The starting design was a 77-residue minibinder against bacterial lactoylglutathione lyase. Its second and third helices lay against an alanine-rich helix of the target.

Target sequence: MRIAHVALWTADLDGLCRFWADTFGAVVGDLYESARRPGFCSRFLTLKGGPSIEVMQGPWITREVLQERQGYAHLALSLGSRKAVDAMAAQAAASGILISPARMTGDGFYEAVLKDPDGNLIEITV

Starting design: SSNLSPEEQLQRLIEEDPDFAFIYYMFQRSLERADAAPSGEERRRKRRRVVEAFREVFEDYRRENGVKFDLLEAILQ

The predicted pose of the binder on its target:
Amino acid sequence: MRIAHVALWTADLDGLCRFWADTFGAVVGDLYESARRPGFCSRFLTLKGGPSIEVMQGPWITREVLQERQGYAHLALSLGSRKAVDAMAAQAAASGILISPARMTGDGFYEAVLKDPDGNLIEITV
Amino acid sequence: SSNLSPEEQLQRLIEEDPDFAFIYYMFQRSLERADAAPSGEERRRKRRRVVEAFREVFEDYRRENGVKFDLLEAILQ
């Protein structure tokens, strides 16, 4: 058993897809448009490993101020090395999207935290 | 090796060390994004942010791998 994909709602499908492609090298799949739910559209993002990511937009989705809530908190991406984490954290810092600098956590992980264009937290780790 | 310039040694690091190549190409992509900014002032500001953000990354690599010259200085020449 493995996670096949995770899904994210967004108010800007193209913007979020560009972010994943530019930041993580994700391959952006074809646009799906739902006949059953008018205005629903989605794309799948794929990385070299792990589950795919479904990015979804619909006219009922609006921007909101994100804060800690019950539910899913973040995605975590394994980059395979400390040097990869440090380099991506530096890129994120230069772009103004680094939330927490790369460090060893109290529970033994080397990680940094950045945000996507919607303010969702993305953890990068070894 | 004893007669290689810093620029020649840098090129060998890029070609032969995948860890350095990853850092180097992440840095170059970040500079390319900065250079796409619409004004010269914004481009200069964004380039400074990129250089500052990567300074420690390159310095850590330099120390860990026994490199005897400033990597950022060599890259930016």

Binder residues F22, M26, V50, A53 and F54 covered the patch formed by target A84, A87, A90 and A94. At one end, binder D19, I23, Y61 and E64 surrounded target K83, and at the other, binder R33 reached target D22. Below, residues belong to the binder unless marked as the target's. All structures and binding effects described here, however plausible, were computed and not measured.

## Candidate 1

D19E/V50L/A53Y/V57N ranked far worse than the starting design, which remained the parent sequence. D19 had rested against target K83, V50 against target A94, A53 against target A90 and A94, and V57 against target D86. The candidate could not be placed reliably, so its contacts were unknown. Tyrosine may have been too large for the close approach at position 53.

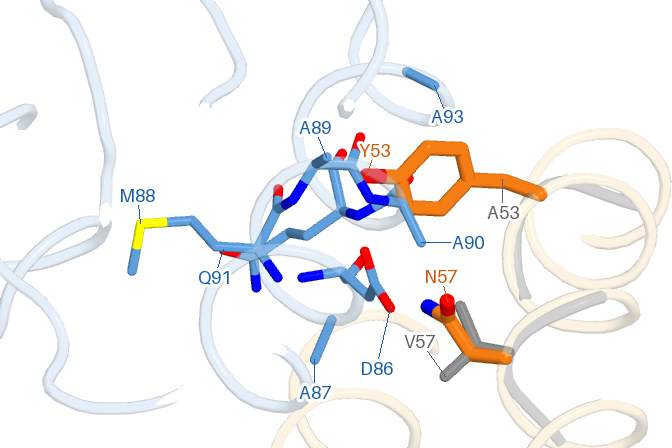
A53Y and V57N overlaid on the parent's pose near target D86, A87 and A90, with old side chains gray, new ones orange and target residues blue. Each close-up shows one of several predicted models, with close polar atoms joined by dashes; the text counts only contacts that most of the models share.

## Candidate 2

D19Y/R49W scored far below the parent sequence. D19 had adjoined target K83, while R49 had only grazed target A93, A94 and G96. No dependable binding mode emerged. Both changes exchanged a charge for a bulky ring, and losing the acid beside the target lysine was one possible cost.

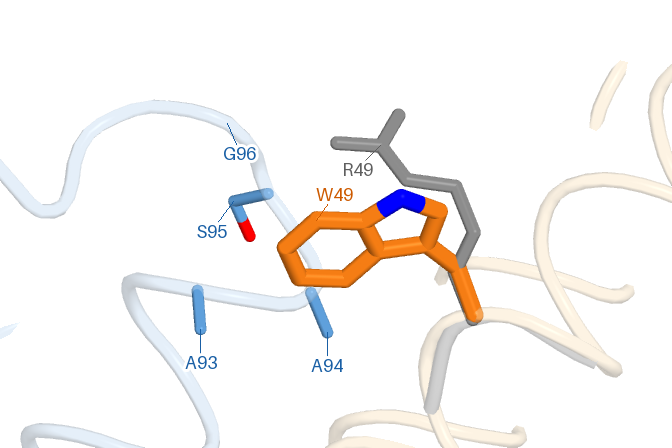
R49W on the parent's pose, beside target A93 to G96.

## Candidate 3

S5P/I23M ranked better and became the parent sequence. I23 had contacted target K83, whereas M23 reached target A87 as well, and D19 gained a hydrogen bond to target S81. Loop position 5 made no lasting target contact before or after. The longer, more flexible methionine plausibly filled out the nonpolar interface, although its effect was not separated from the proline's.

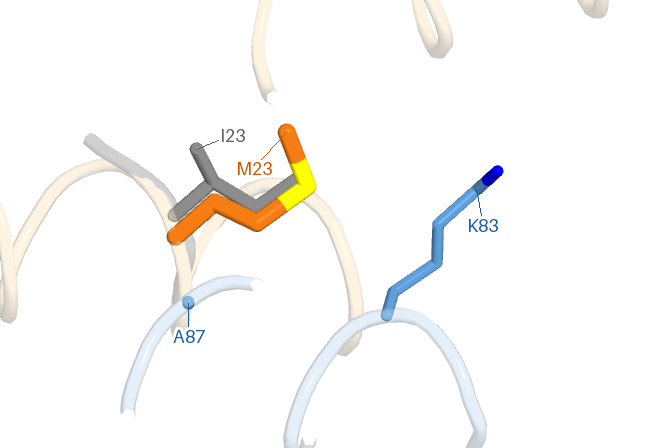
I23M with target K83 and A87.

## Candidate 4

M26L/D35N was predicted to be beneficial, and both changes were carried forward. In helix 2, L26 kept methionine's contacts with target A87 and M88 but not with target Q91, while position 35 stayed off the interface. S30 lost its hydrogen bond to target Q91, and F22 and F54 lost contact with target A87. These losses did not explain the gain, though the less flexible leucine may have been easier to hold in place.

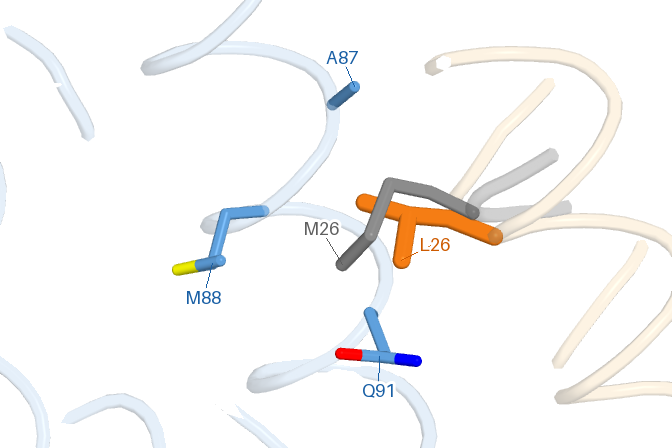
M26L with target A87, M88 and Q91.

## Candidate 5

M23Q/L26Y/R33I/V57I ranked far worse than the parent sequence. M23, L26 and V57 had all touched target A87, with R33 at the fringe of the site. The candidate's placement was uncertain, but a polar glutamine and two enlarged side chains may have been a poor match for that small nonpolar residue.

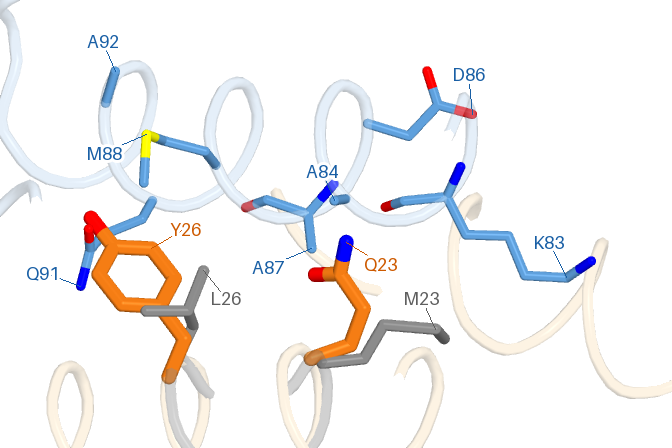
L26Y and M23Q on the parent's pose, near target K83, A87 and M88.

## Candidate 6

A53V/E64Y was predicted to be strongly deleterious. In helix 3, A53 had fitted against target A90 and A94, and E64 had formed a salt bridge with target K83. Tyrosine could not supply that charge, and branched valine may have pushed the helices apart. No reliable complex was available to check either idea.

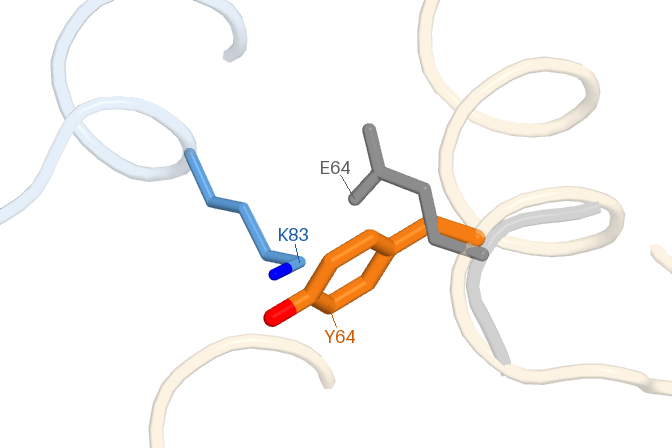
E64Y on the parent's pose, with target K83.

## Candidate 7

R29K/V50W/V57W/E64Y scored far below the parent sequence. R29 had brushed target D22 and Q91, V50 had lightly touched target A94, and V57 had lain against target D86 and A87. The new contacts could not be assigned. Crowding by the tryptophans and loss of the E64 salt bridge to target K83 were both plausible causes.

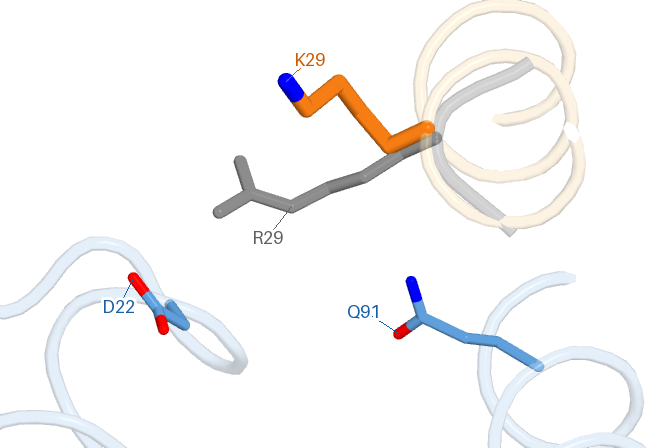
R29K on the parent's pose, near target D22 and Q91.

## Candidate 8

With D19W/L26Q, the design ranked far worse and had no well-defined position on the target. Tryptophan removed the carboxylate that had hydrogen-bonded to target S81 beside target K83. Glutamine put an amide where leucine had met target A87 and M88. The pair probably mismatched both a polar and a nonpolar part of the site.

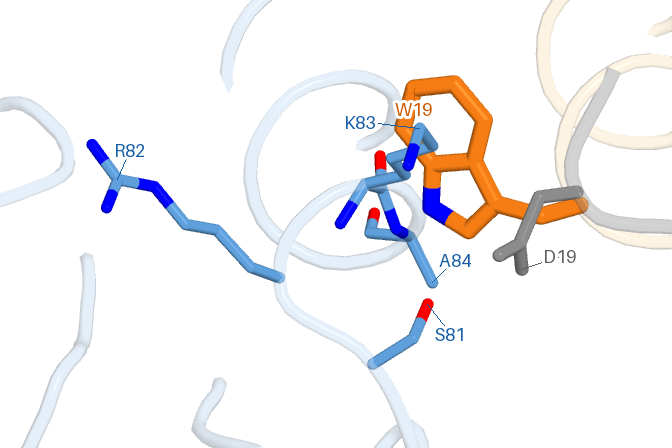
D19W on the parent's pose, beside target S81 to A84.

## Candidate 9

The prediction for R49L/A53I was strongly deleterious. R49 had skimmed the end of the target helix, and A53 had sat against target A90 and A94. Although no trustworthy arrangement was obtained, the result again suggested that position 53 had little room beyond a methyl group.

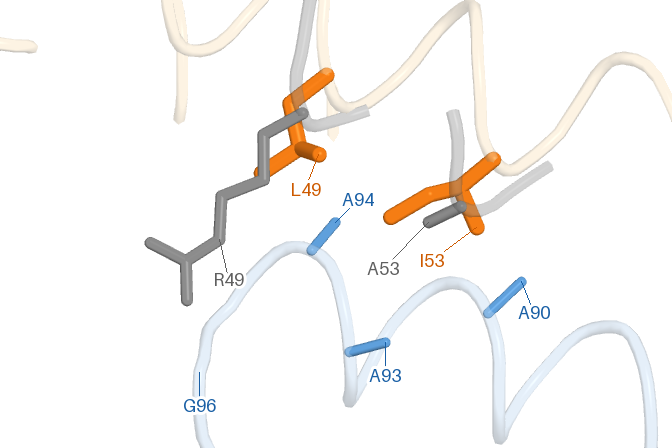
A53I and R49L with target A90, A93, A94 and G96.

## Candidate 10

L13W/R33A/E56P/R62A scored above the parent sequence and replaced it. Positions 13, 56 and 62 had no persistent target contact in either design, and A33 gave up arginine's marginal contacts with target D22, Q91 and S95. The changed residues' own contacts therefore did not explain the gain.

In the new parent, however, R29 formed a salt bridge with target D22, and R49 hydrogen-bonded to the backbone of target A94. Removing R33, one helical turn from R29, may have left the target aspartate more available, but no change was tested alone.

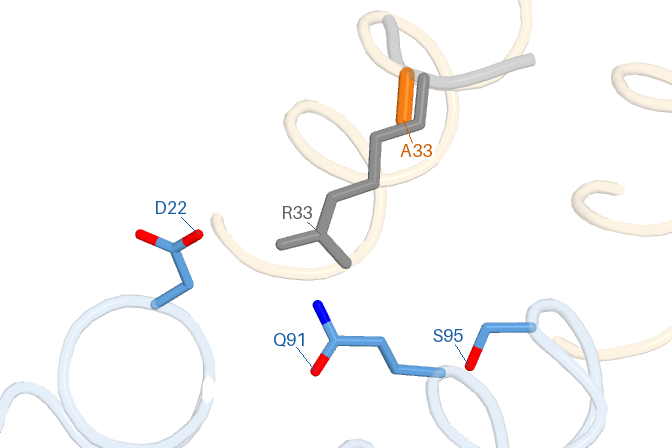
R33A with target D22, Q91 and S95.

## Candidate 11

D19E/R49N ranked far worse than the new parent sequence. D19 had hydrogen-bonded to target S81, and R49 to the backbone of target A94. The replacements were still polar, but their contacts could not be established. Reach may have mattered, since glutamate is longer than aspartate and asparagine much shorter than arginine.

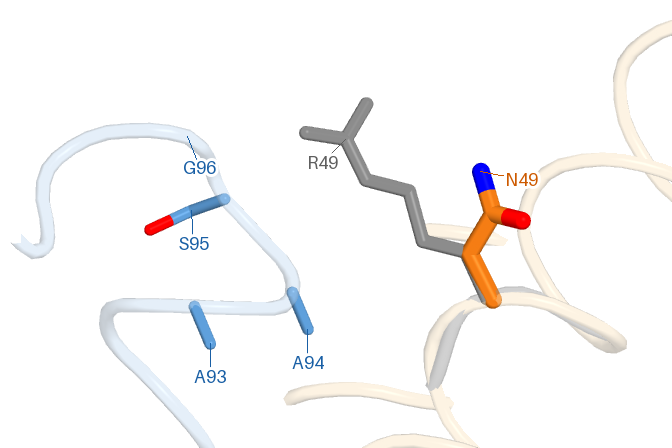
R49N on the parent's pose, beside target A93 to G96.

## Candidate 12

A21P/L26V was predicted to be highly deleterious and gave no convincing complex. A21 had made no stable target contact, but proline there could have distorted helix 2, which carried much of the interface. Valine may also have been too short to reach target A87 and M88 as L26 had.

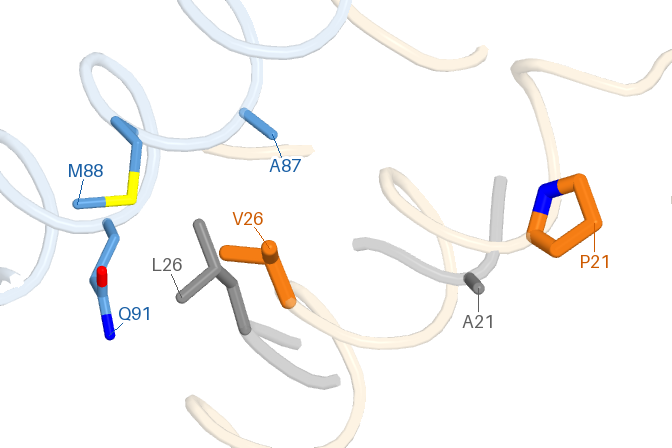
L26V and A21P with target A87, M88 and Q91.

## Candidate 13

D19R/R29S scored far below the parent sequence. R29 had engaged target D22 through both a salt bridge and a backbone hydrogen bond, and serine lacked the charge and length to do the same. R19 put a positive charge where an acid had adjoined target K83. The binding geometry was unresolved, but charge pairing probably suffered at both sites.

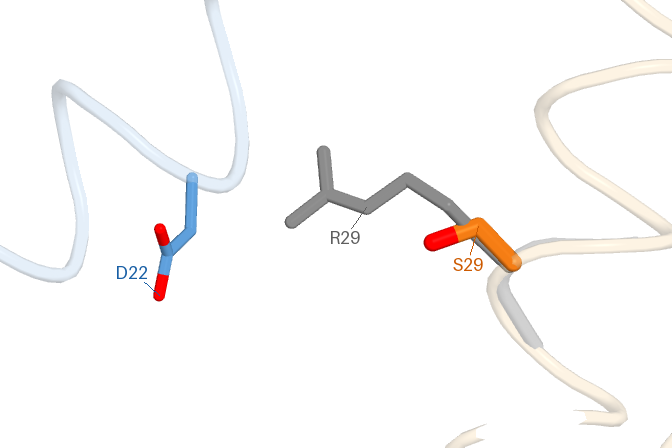
R29S on the parent's pose, with target D22.

## Candidate 14

R49L/V57F ranked far worse, with no clear placement on the target. The leucine side chain could not reproduce arginine's hydrogen bond to the backbone of target A94. Phenylalanine may have been too bulky where valine had rested on target D86.

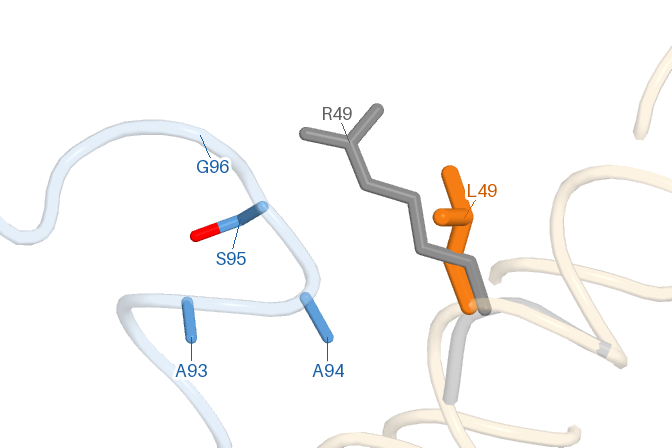
R49L on the parent's pose, near target A93 to G96.

## Candidate 15

S30T/R49I/V50F/E64D scored far below the parent sequence. T30 gained a hydrogen bond to target Q91, F50 still met target A94, and D64 kept the salt bridge to target K83. However, I49 only grazed target A94, losing the backbone hydrogen bond. The binder also shifted, taking M23 off target K83 and A87, and A53 off target A90. The larger F50 may have acted as a wedge, with the lost packing outweighing the new bond.

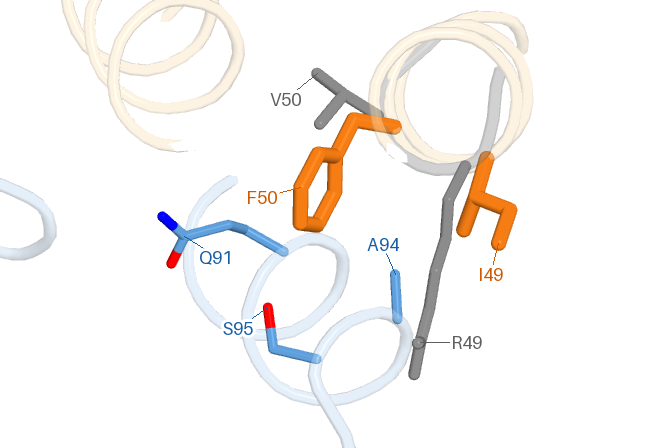
R49I and V50F near target Q91, A94 and S95, with the parent overlaid on the new pose.

## Candidate 16

N3G/V67I was predicted to be roughly neutral and was not carried forward. Both positions lay in loops without sustained target contact before or after, consistent with their small effect.

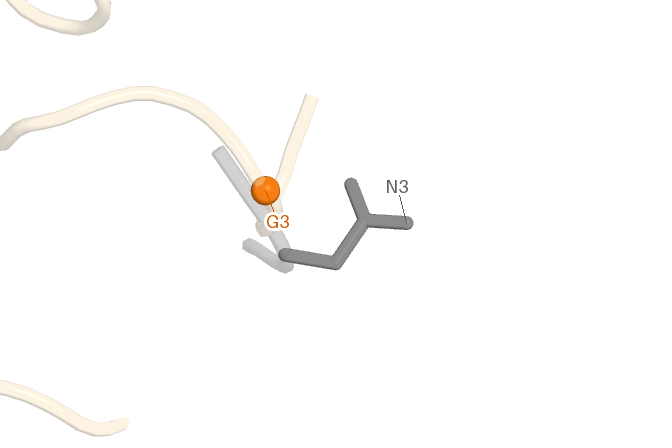
N3G with the parent overlaid on the new pose and no target residue near enough to draw.

## Candidate 17

V50F/F54M/V57I/E64Y ranked far worse than the parent sequence. V50 had met target A94, F54 target A90 and Q91, and V57 target D86, while E64 had paired with target K83. The candidate could not be positioned with confidence. Reshaping this face of helix 3 while removing the salt bridge probably spoiled its fit.

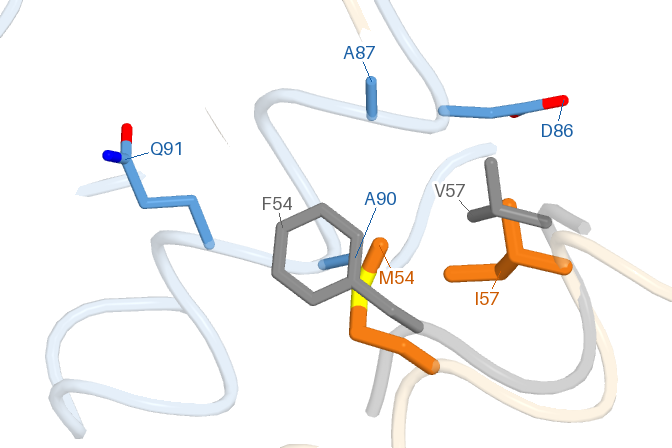
F54M and V57I on the parent's pose, with target D86, A87, A90 and Q91.

## Final design and target preferences

Candidate 10 was the best design, carrying S5P/L13W/I23M/M26L/R33A/D35N/E56P/R62A. It ranked far better than the start, and its interface was predicted with moderate confidence.

Final design: SSNLPPEEQLQRWIEEDPDFAFMYYLFQRSLEAANAAPSGEERRRKRRRVVEAFRPVFEDYARENGVKFDLLEAILQ

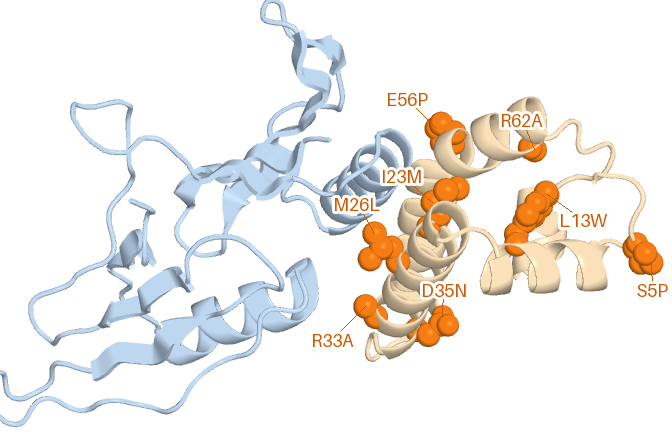
The final complex, with the target pale blue, the binder pale orange and side chains that differ from the start as orange spheres.

Because every candidate combined changes, preferences at single positions remained inferences. In the centre, the predictions favored a closely fitted nonpolar surface: F22 against target A84, flexible M23 against target K83 and A87, L26 against target A87 and M88, and F54 against target A90 and Q91. Compact V50, A53 and V57 completed the face along target A94, A90 and D86.

At the rim, they favored charged side chains of suitable reach. D19 hydrogen-bonded to target S81, and E64 paired with target K83, which also lay against aromatic Y61. Long arginines at positions 29 and 49 reached target D22 and the backbone of target A94, respectively.

The predictions disfavored candidates that enlarged positions 50, 53 or 57, put polar groups at 23 or 26, introduced proline at 21, or replaced the charged rim residues D19, R29, R49 or E64.